The target is a YacL family protein from Oceanospirillaceae.

Target sequence: MDHEFWFEGRKPIASVGDDLAAFGIWLTDEIGDDLKHLRALITTTELLMEGGLRDYRWQGKSMLLQLTRQEADVSAHTLYQDEDLHLEDESLSIQDFDQQAACGIEDFHELLLAWKDFIAS

Starting nanobody binder, numbered sequentially along the chain: EVQLQASGGGLVQPGGSLRLSCAASGITGPPSVMSWYRQAPGKQREVVATIDINGDISYQDSVEGRFTISRDMAKNTVYLQMNSLKPEDTAVYFCNALIFTARDEFYWGQGTQVTVSS

The predicted pose of the binder on its target:
């Protein structure tokens, strides 16, 4: 999974390849430099990969992370999911790559480890 | 020093309920992950449920819908409410915490025996 990490001031920024751009946005905006949460996610991902846990779901501020034993999915969600605003307004469909992405659980695990190494450096 | 104290095990009939608890002490902030594991005789230890610092929860297939993990952050205590217990839930149950310290280590509590038998 191609990625690029850098700092803008003290804020760590991630960019992930074309059809996986939502993972870069998710790393930047939902995780940032929160090492406690990142390590918790790494632990959960490893338990899923071992077959111990069935799945995992984390609804962040603006994005939903869903993990299974095989796949990671990140998608934008609106604060108005009990309204139909996202269907008819300026908002983009969930098919846009900066709004939704999926990858194998092993690639997601490697991405998390790379982010941990970057923000700990 | 970090210590985990687990309690609440016992003997119960099939279909019964038990509530396990595990308190963490000697820590300076809430654990990143708290978990319940179990180990039946002759088997490897397996994860049962996790709760992370954000309160997000995951379960093993065989317990989802019957077991509920929860946490009291003020007491650094994790609970496992076990309902509709089956003989296959018989095991020693362990609590585990990932504590973000200078060493960033996993800590284990002593096990508590749960036996489901008529």
């Amino acid at each position: 999974m191609d990625h690029e990490f850098w700092f803008e001031g003290r804020k760590p920024i991630a960019s992930v390849g074309d059809d996986l751009a939502a993972f870069g946005i998710w790393l930047t905006d939902e995780i940032g430099d929160d090492l406690k949460h990142l390590r918790a996610l790494i632990t959960t991902t490893e338990l899923l990969m071992e077959g111990g846990l069935r799945d995992y779901r984390w609804q962040g501020k603006s994005m939903l992370l869903q993990l299974t034993r095989q796949e990671a999915d990140v998608s934008a969600h609106t604060l108005y999911q009990d309204e139909d605003l996202h269907l008819e307004d300026e908002s983009l469909s969930i098919q846009d790559f900066d709004q939704q992405a999926a990858c194998g659980i092993e690639d997601f695990h490697e991405l998390l480890l790379a982010w941990k190494d970057f923000i700990a450096s | 020093e970090v210590q985990l104290q687990a309690s609440g095990g016992g003997l119960v009939q099939p279909g019964g309920s038990l509530r396990l608890s595990c308190a963490a002490s000697g820590i300076t902030g809430p654990p990143s992950v708290m978990s319940w594991y179990r180990q039946a005789p002759g088997k490897q230890r397996e994860v049962v449920a996790t709760i992370d610092i954000n309160g997000d929860i995951s379960y093993q297939d065989s317990v989802e819908g019957r077991f509920t993990i929860s946490r009291d952050m003020a007491k650094n205590t994790v609970y496992l409410q076990m309902n509709s217990l089956k003989p296959e839930d018989t095991a020693v149950y362990f609590c585990n915490a990932l504590i973000f310290t200078a060493r960033d280590e996993f800590y284990w509590g002593q096990g508590t025996q749960v036996t489901v038998s008529s």

Every structure and binding effect described here was predicted by computation, not measured.

The first round made the swap S58H in the binder's CDR2, where serine rested against target L53 and hydrogen-bonded to the backbone of target D55. The variant was predicted to underperform its parent, the starting design. No reliable pose emerged, perhaps because an imidazole ring needs more room than this site offers.

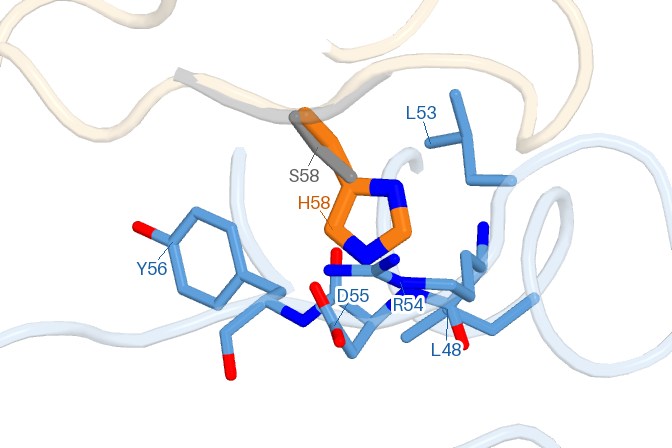
S58H laid onto the parent's pose near target L53, D55 and Y56, with the old side chain gray, the new one orange and target residues blue. Each close-up shows one of several predicted models, with close polar atoms joined by dashes; some don't hold up in repeat predictions, and the text doesn't count them.

I53V shortened a CDR2 side chain that lay against target K36. The computed effect on binding was negative, and the swap was dropped. The complex could not be modelled with confidence, but isoleucine's extra carbon may be needed to reach the hydrocarbon stem of the lysine.

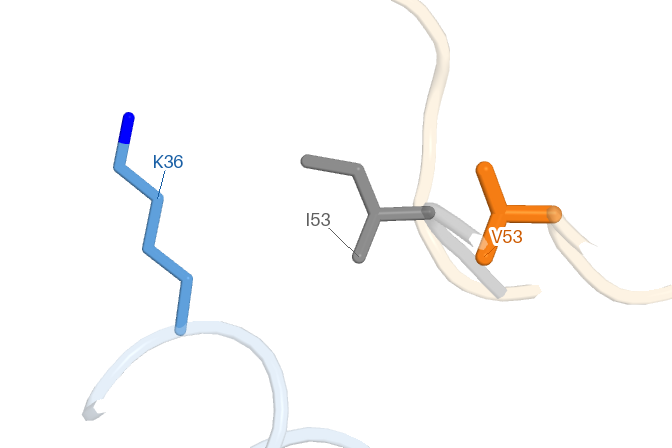
I53V beside target K36.

In CDR1, V33D put an acid in place of a valine touching target A40. It ranked below the parent in predicted binding. Its pose was uncertain; a plausible explanation is that a carboxylate pressed against an alanine gives up water and gains no polar partner.

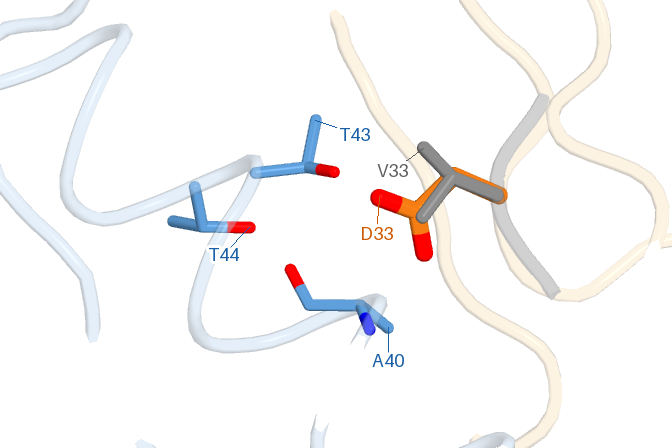
V33D laid onto the parent's pose near target A40, T43 and T44.

S58A removed the binder hydroxyl that bonded to the target's D55 backbone beside L53. The swap was expected to strengthen the complex, and the variant became the parent. Alanine kept the L53 contact and also met target Y56. A small nonpolar group apparently suited these hydrophobic neighbours well enough to outweigh the lost hydrogen bond.

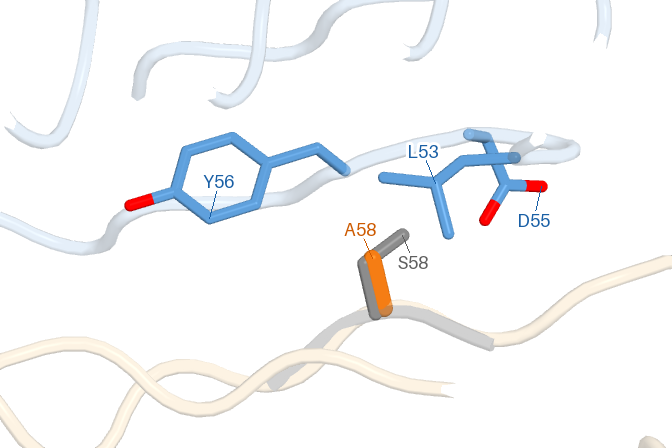
S58A with target L53, D55 and Y56.

D56S changed a CDR2 aspartate that, in the new parent, touched target Y56 and W58 and hydrogen-bonded to the latter. This binder was predicted to outbind the parent by a wide margin and was carried forward. Serine stayed against Y56 and formed a hydrogen bond to the backbone of target R57. A neutral hydroxyl can probably pair with the edge of this strand at a lower cost in shed water than a carboxylate would pay.

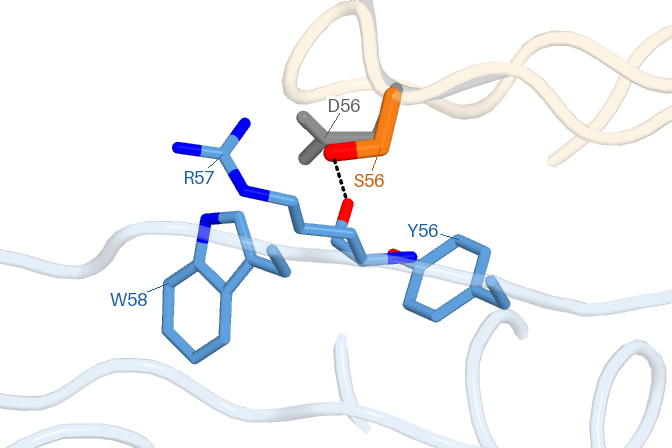
D56S with target Y56, R57 and W58.

V33F placed an aromatic ring where the binder's valine met target A40. The modelled effect was about neutral, so valine stayed. Phenylalanine touched both A40 and T43 of the target. This helix face seemed to accept a larger nonpolar group without rewarding it.

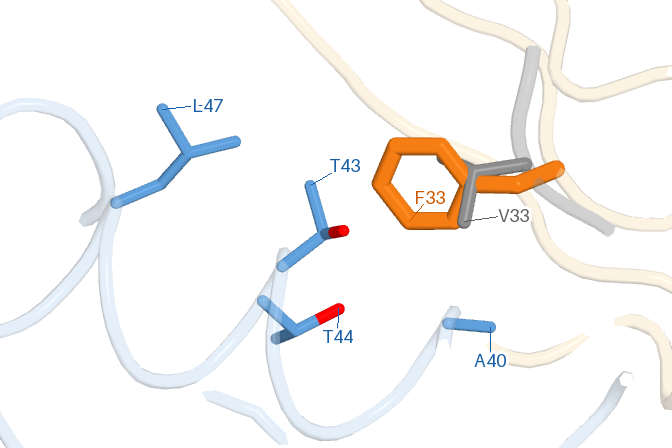
V33F near target A40, T43, T44 and L47.

In CDR3, L98T replaced a leucine lying against target R39. The variant fell behind the parent in predicted binding. Threonine made no consistent target contact; elsewhere, binder F100 gained a contact with target A40 and binder F106 lost its contact with T43. The shorter side chain probably could not reach the arginine's stem.

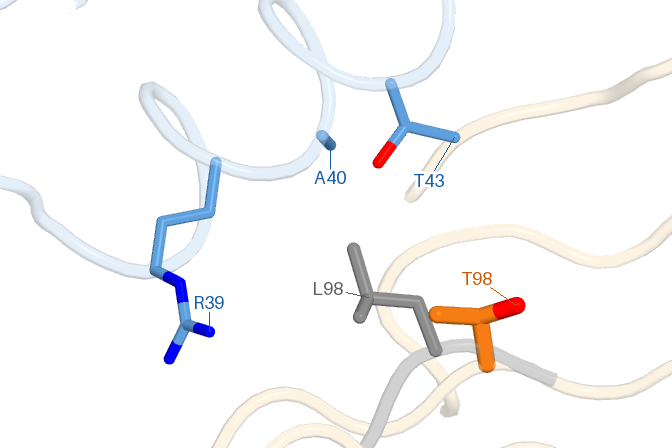
L98T near target R39, A40 and T43.

N54D introduced a charge at a CDR2 asparagine that hydrogen-bonded to target H37 and touched both H37 and W58. It was expected to weaken the complex greatly. Yet aspartate kept those contacts and added a hydrogen bond to W58. The contacts alone did not explain the loss, which may reflect the cost of partly burying a charge between two rings.

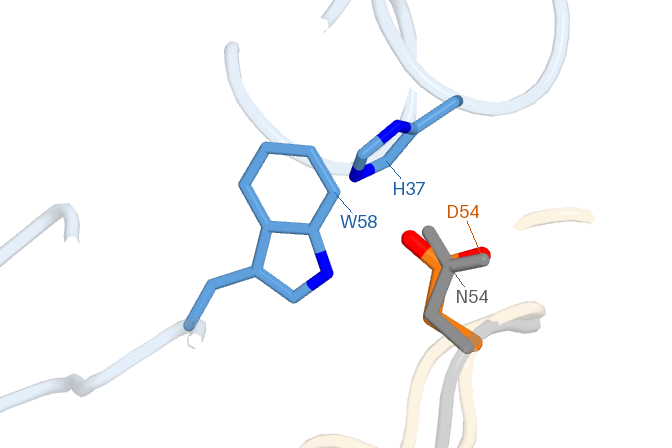
N54D with target H37 and W58.

S56G stripped away the binder side chain that touched target Y56 and bonded to the R57 backbone. The variant was computed to bind less well than the parent. Glycine only grazed target Y56, R57 and W58. New contacts from binder V33 to target T43 and binder D52 to target Y56, with a salt bridge from binder D61 to target R54, evidently did not compensate for the missing serine.

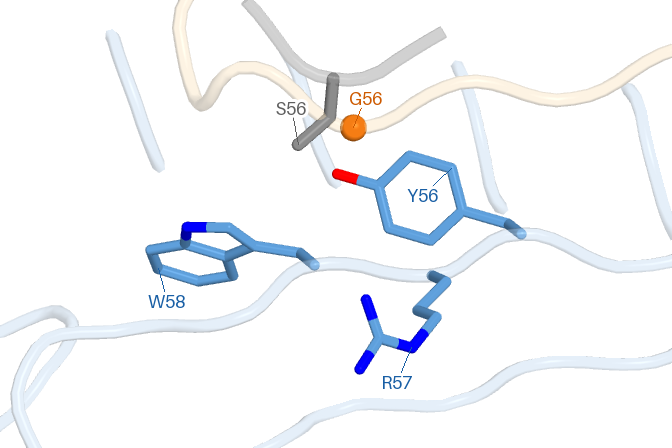
S56G with target Y56, R57 and W58.

F106S exchanged a CDR3 ring resting on target T43 for a small polar group. The predicted effect was roughly neutral, and the parent was kept. Serine had no lasting contact with the target, suggesting that the ring had contributed little.

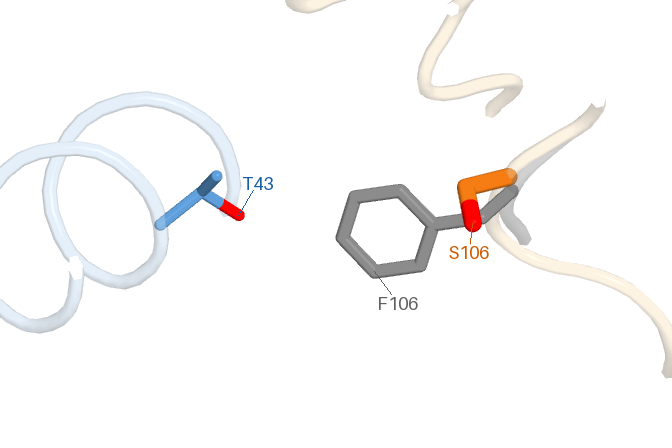
F106S near target T43.

A58K put a long, charged side chain where the binder's alanine touched target L53. In predicted binding it ranked far below the parent. As with histidine here, no dependable pose was found. Both results pointed to a tight site, in which even the nearby target D55 could not make a lysine worthwhile.

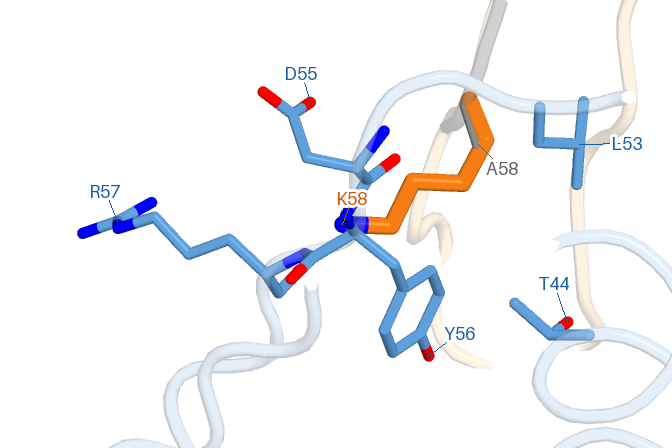
A58K laid onto the parent's pose near target L53, D55, Y56 and R57.

F106N offered an amide in place of the binder's ring on target T43. It was expected to leave the complex about as stable as before and was not adopted. Asparagine, like serine, made no persistent contact, again implying that this position mattered little.

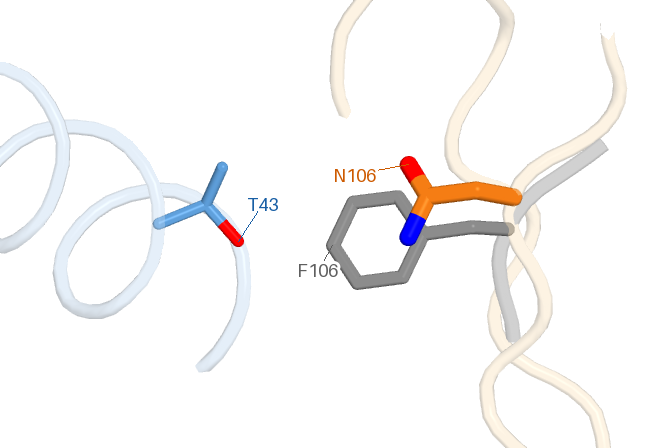
F106N near target T43.

L98V substituted a shorter hydrocarbon for the binder leucine against target R39. The variant was predicted to underperform the parent. Valine lost steady contact, and the same shifts followed as with threonine: binder F100 reached target A40, and binder F106 left T43. Since polar and nonpolar replacements both lost ground, leucine's length or shape was the likely requirement.

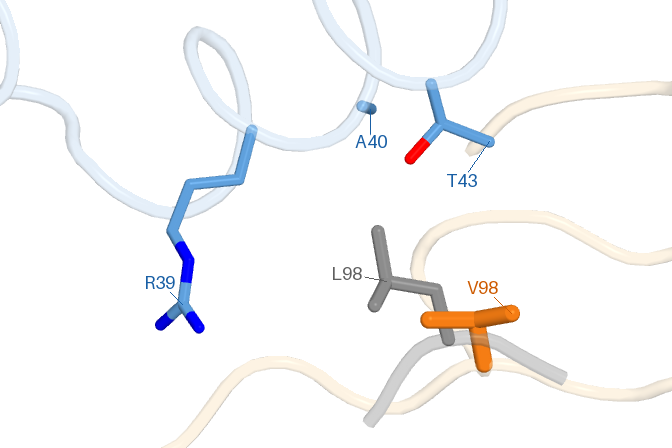
L98V near target R39, A40 and T43.

N54Q lengthened the binder amide that hydrogen-bonded to target H37 and lay against H37 and W58. The computed effect was positive, and this variant became the parent. Glutamine touched both rings without the hydrogen bond, while binder I53 gained a contact with H37. Taken with the aspartate result, this suggested that a neutral side chain fitting against the rings counted for more than hydrogen bonds to them.

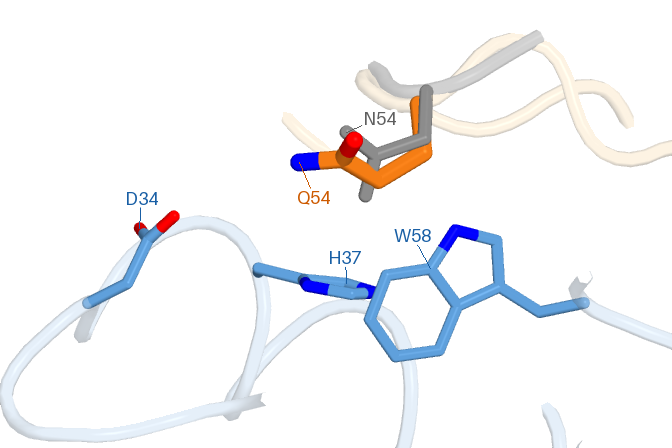
N54Q with target D34, H37 and W58.

S32A removed a CDR1 hydroxyl that bonded to the backbone of target K36. The variant stood about level with the parent in predicted binding, so serine remained. Alanine rested against K36 instead, apparently an even trade for the hydrogen bond.

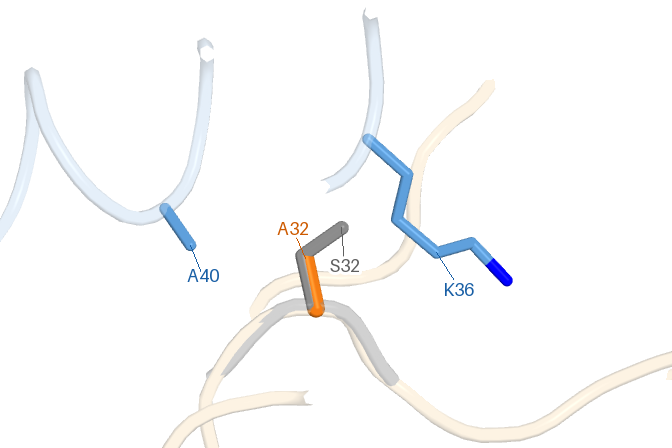
S32A near target K36 and A40.

S56G was then made in the parent carrying Q54, where the binder's serine still touched target Y56 and bonded to the R57 backbone. It was expected to weaken the complex severely. Glycine scarcely reached either residue. Binder D52 gained a contact with target Y56, but binder S32 lost its bond to K36 and binder I53 its contact with H37. The serine may therefore have helped to seat the neighbouring loops as well as supplying its own bond.

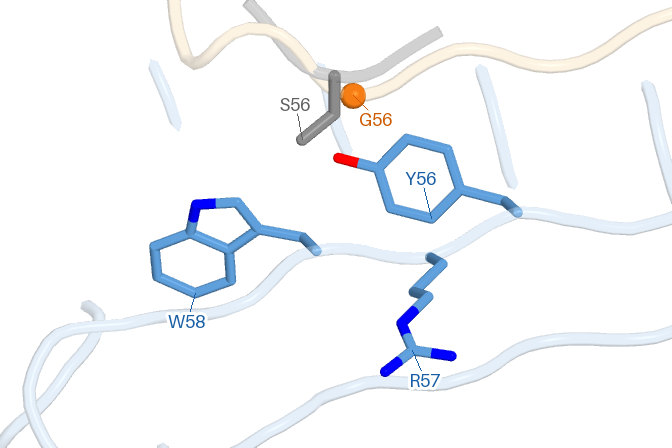
S56G in the Q54 parent, with target Y56, R57 and W58.

The best design overall carried N54Q/D56S/S58A, all in CDR2. It had a confidently modelled interface and was predicted to bind far better than the starting nanobody.

Final sequence: EVQLQASGGGLVQPGGSLRLSCAASGITGPPSVMSWYRQAPGKQREVVATIDIQGSIAYQDSVEGRFTISRDMAKNTVYLQMNSLKPEDTAVYFCNALIFTARDEFYWGQGTQVTVSS

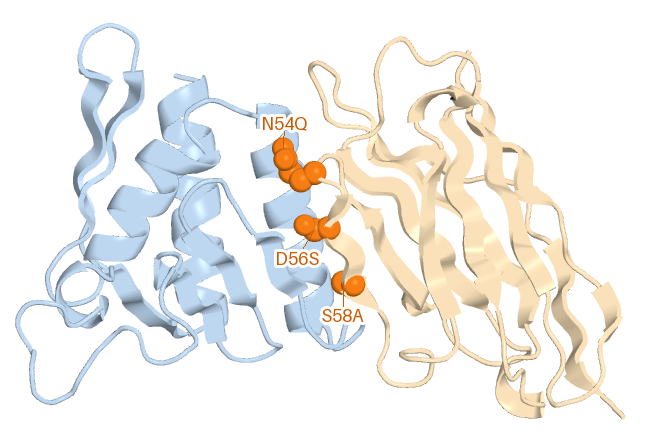
The whole final complex, with the target pale blue, the binder pale orange and the side chains that differ from the start as orange spheres.

Against this target, the predictions favor uncharged, well-fitted side chains at three CDR2 positions of the binder: glutamine at 54 against target H37 and W58, serine at 56 bonding to the target's R57 backbone, and alanine at 58 against target L53. Along the target's helix, they favor side chains with enough hydrophobic reach, namely binder I53 on K36 and binder L98 on R39, together with a nonpolar residue at binder 33 over A40. Binder positions 32 and 106 tolerated the swaps tried.

Other modelled contacts were never tested by a swap. Binder V47 and T50 covered target L53, binder D52 hydrogen-bonded to target Y56, binder Y59 paired backbone to backbone with target R54, and binder F100 lay against target L35, K36 and R39. Binder D61, E64 and D104 formed salt bridges with target R69, R54 and R39, respectively.

The predictions argue against aspartate at binder 33, 54 or 56, bulky residues at 58, glycine at 56, and shorter side chains at 53 or 98. They favor a hydrogen bond only where the group making it also suits its surroundings.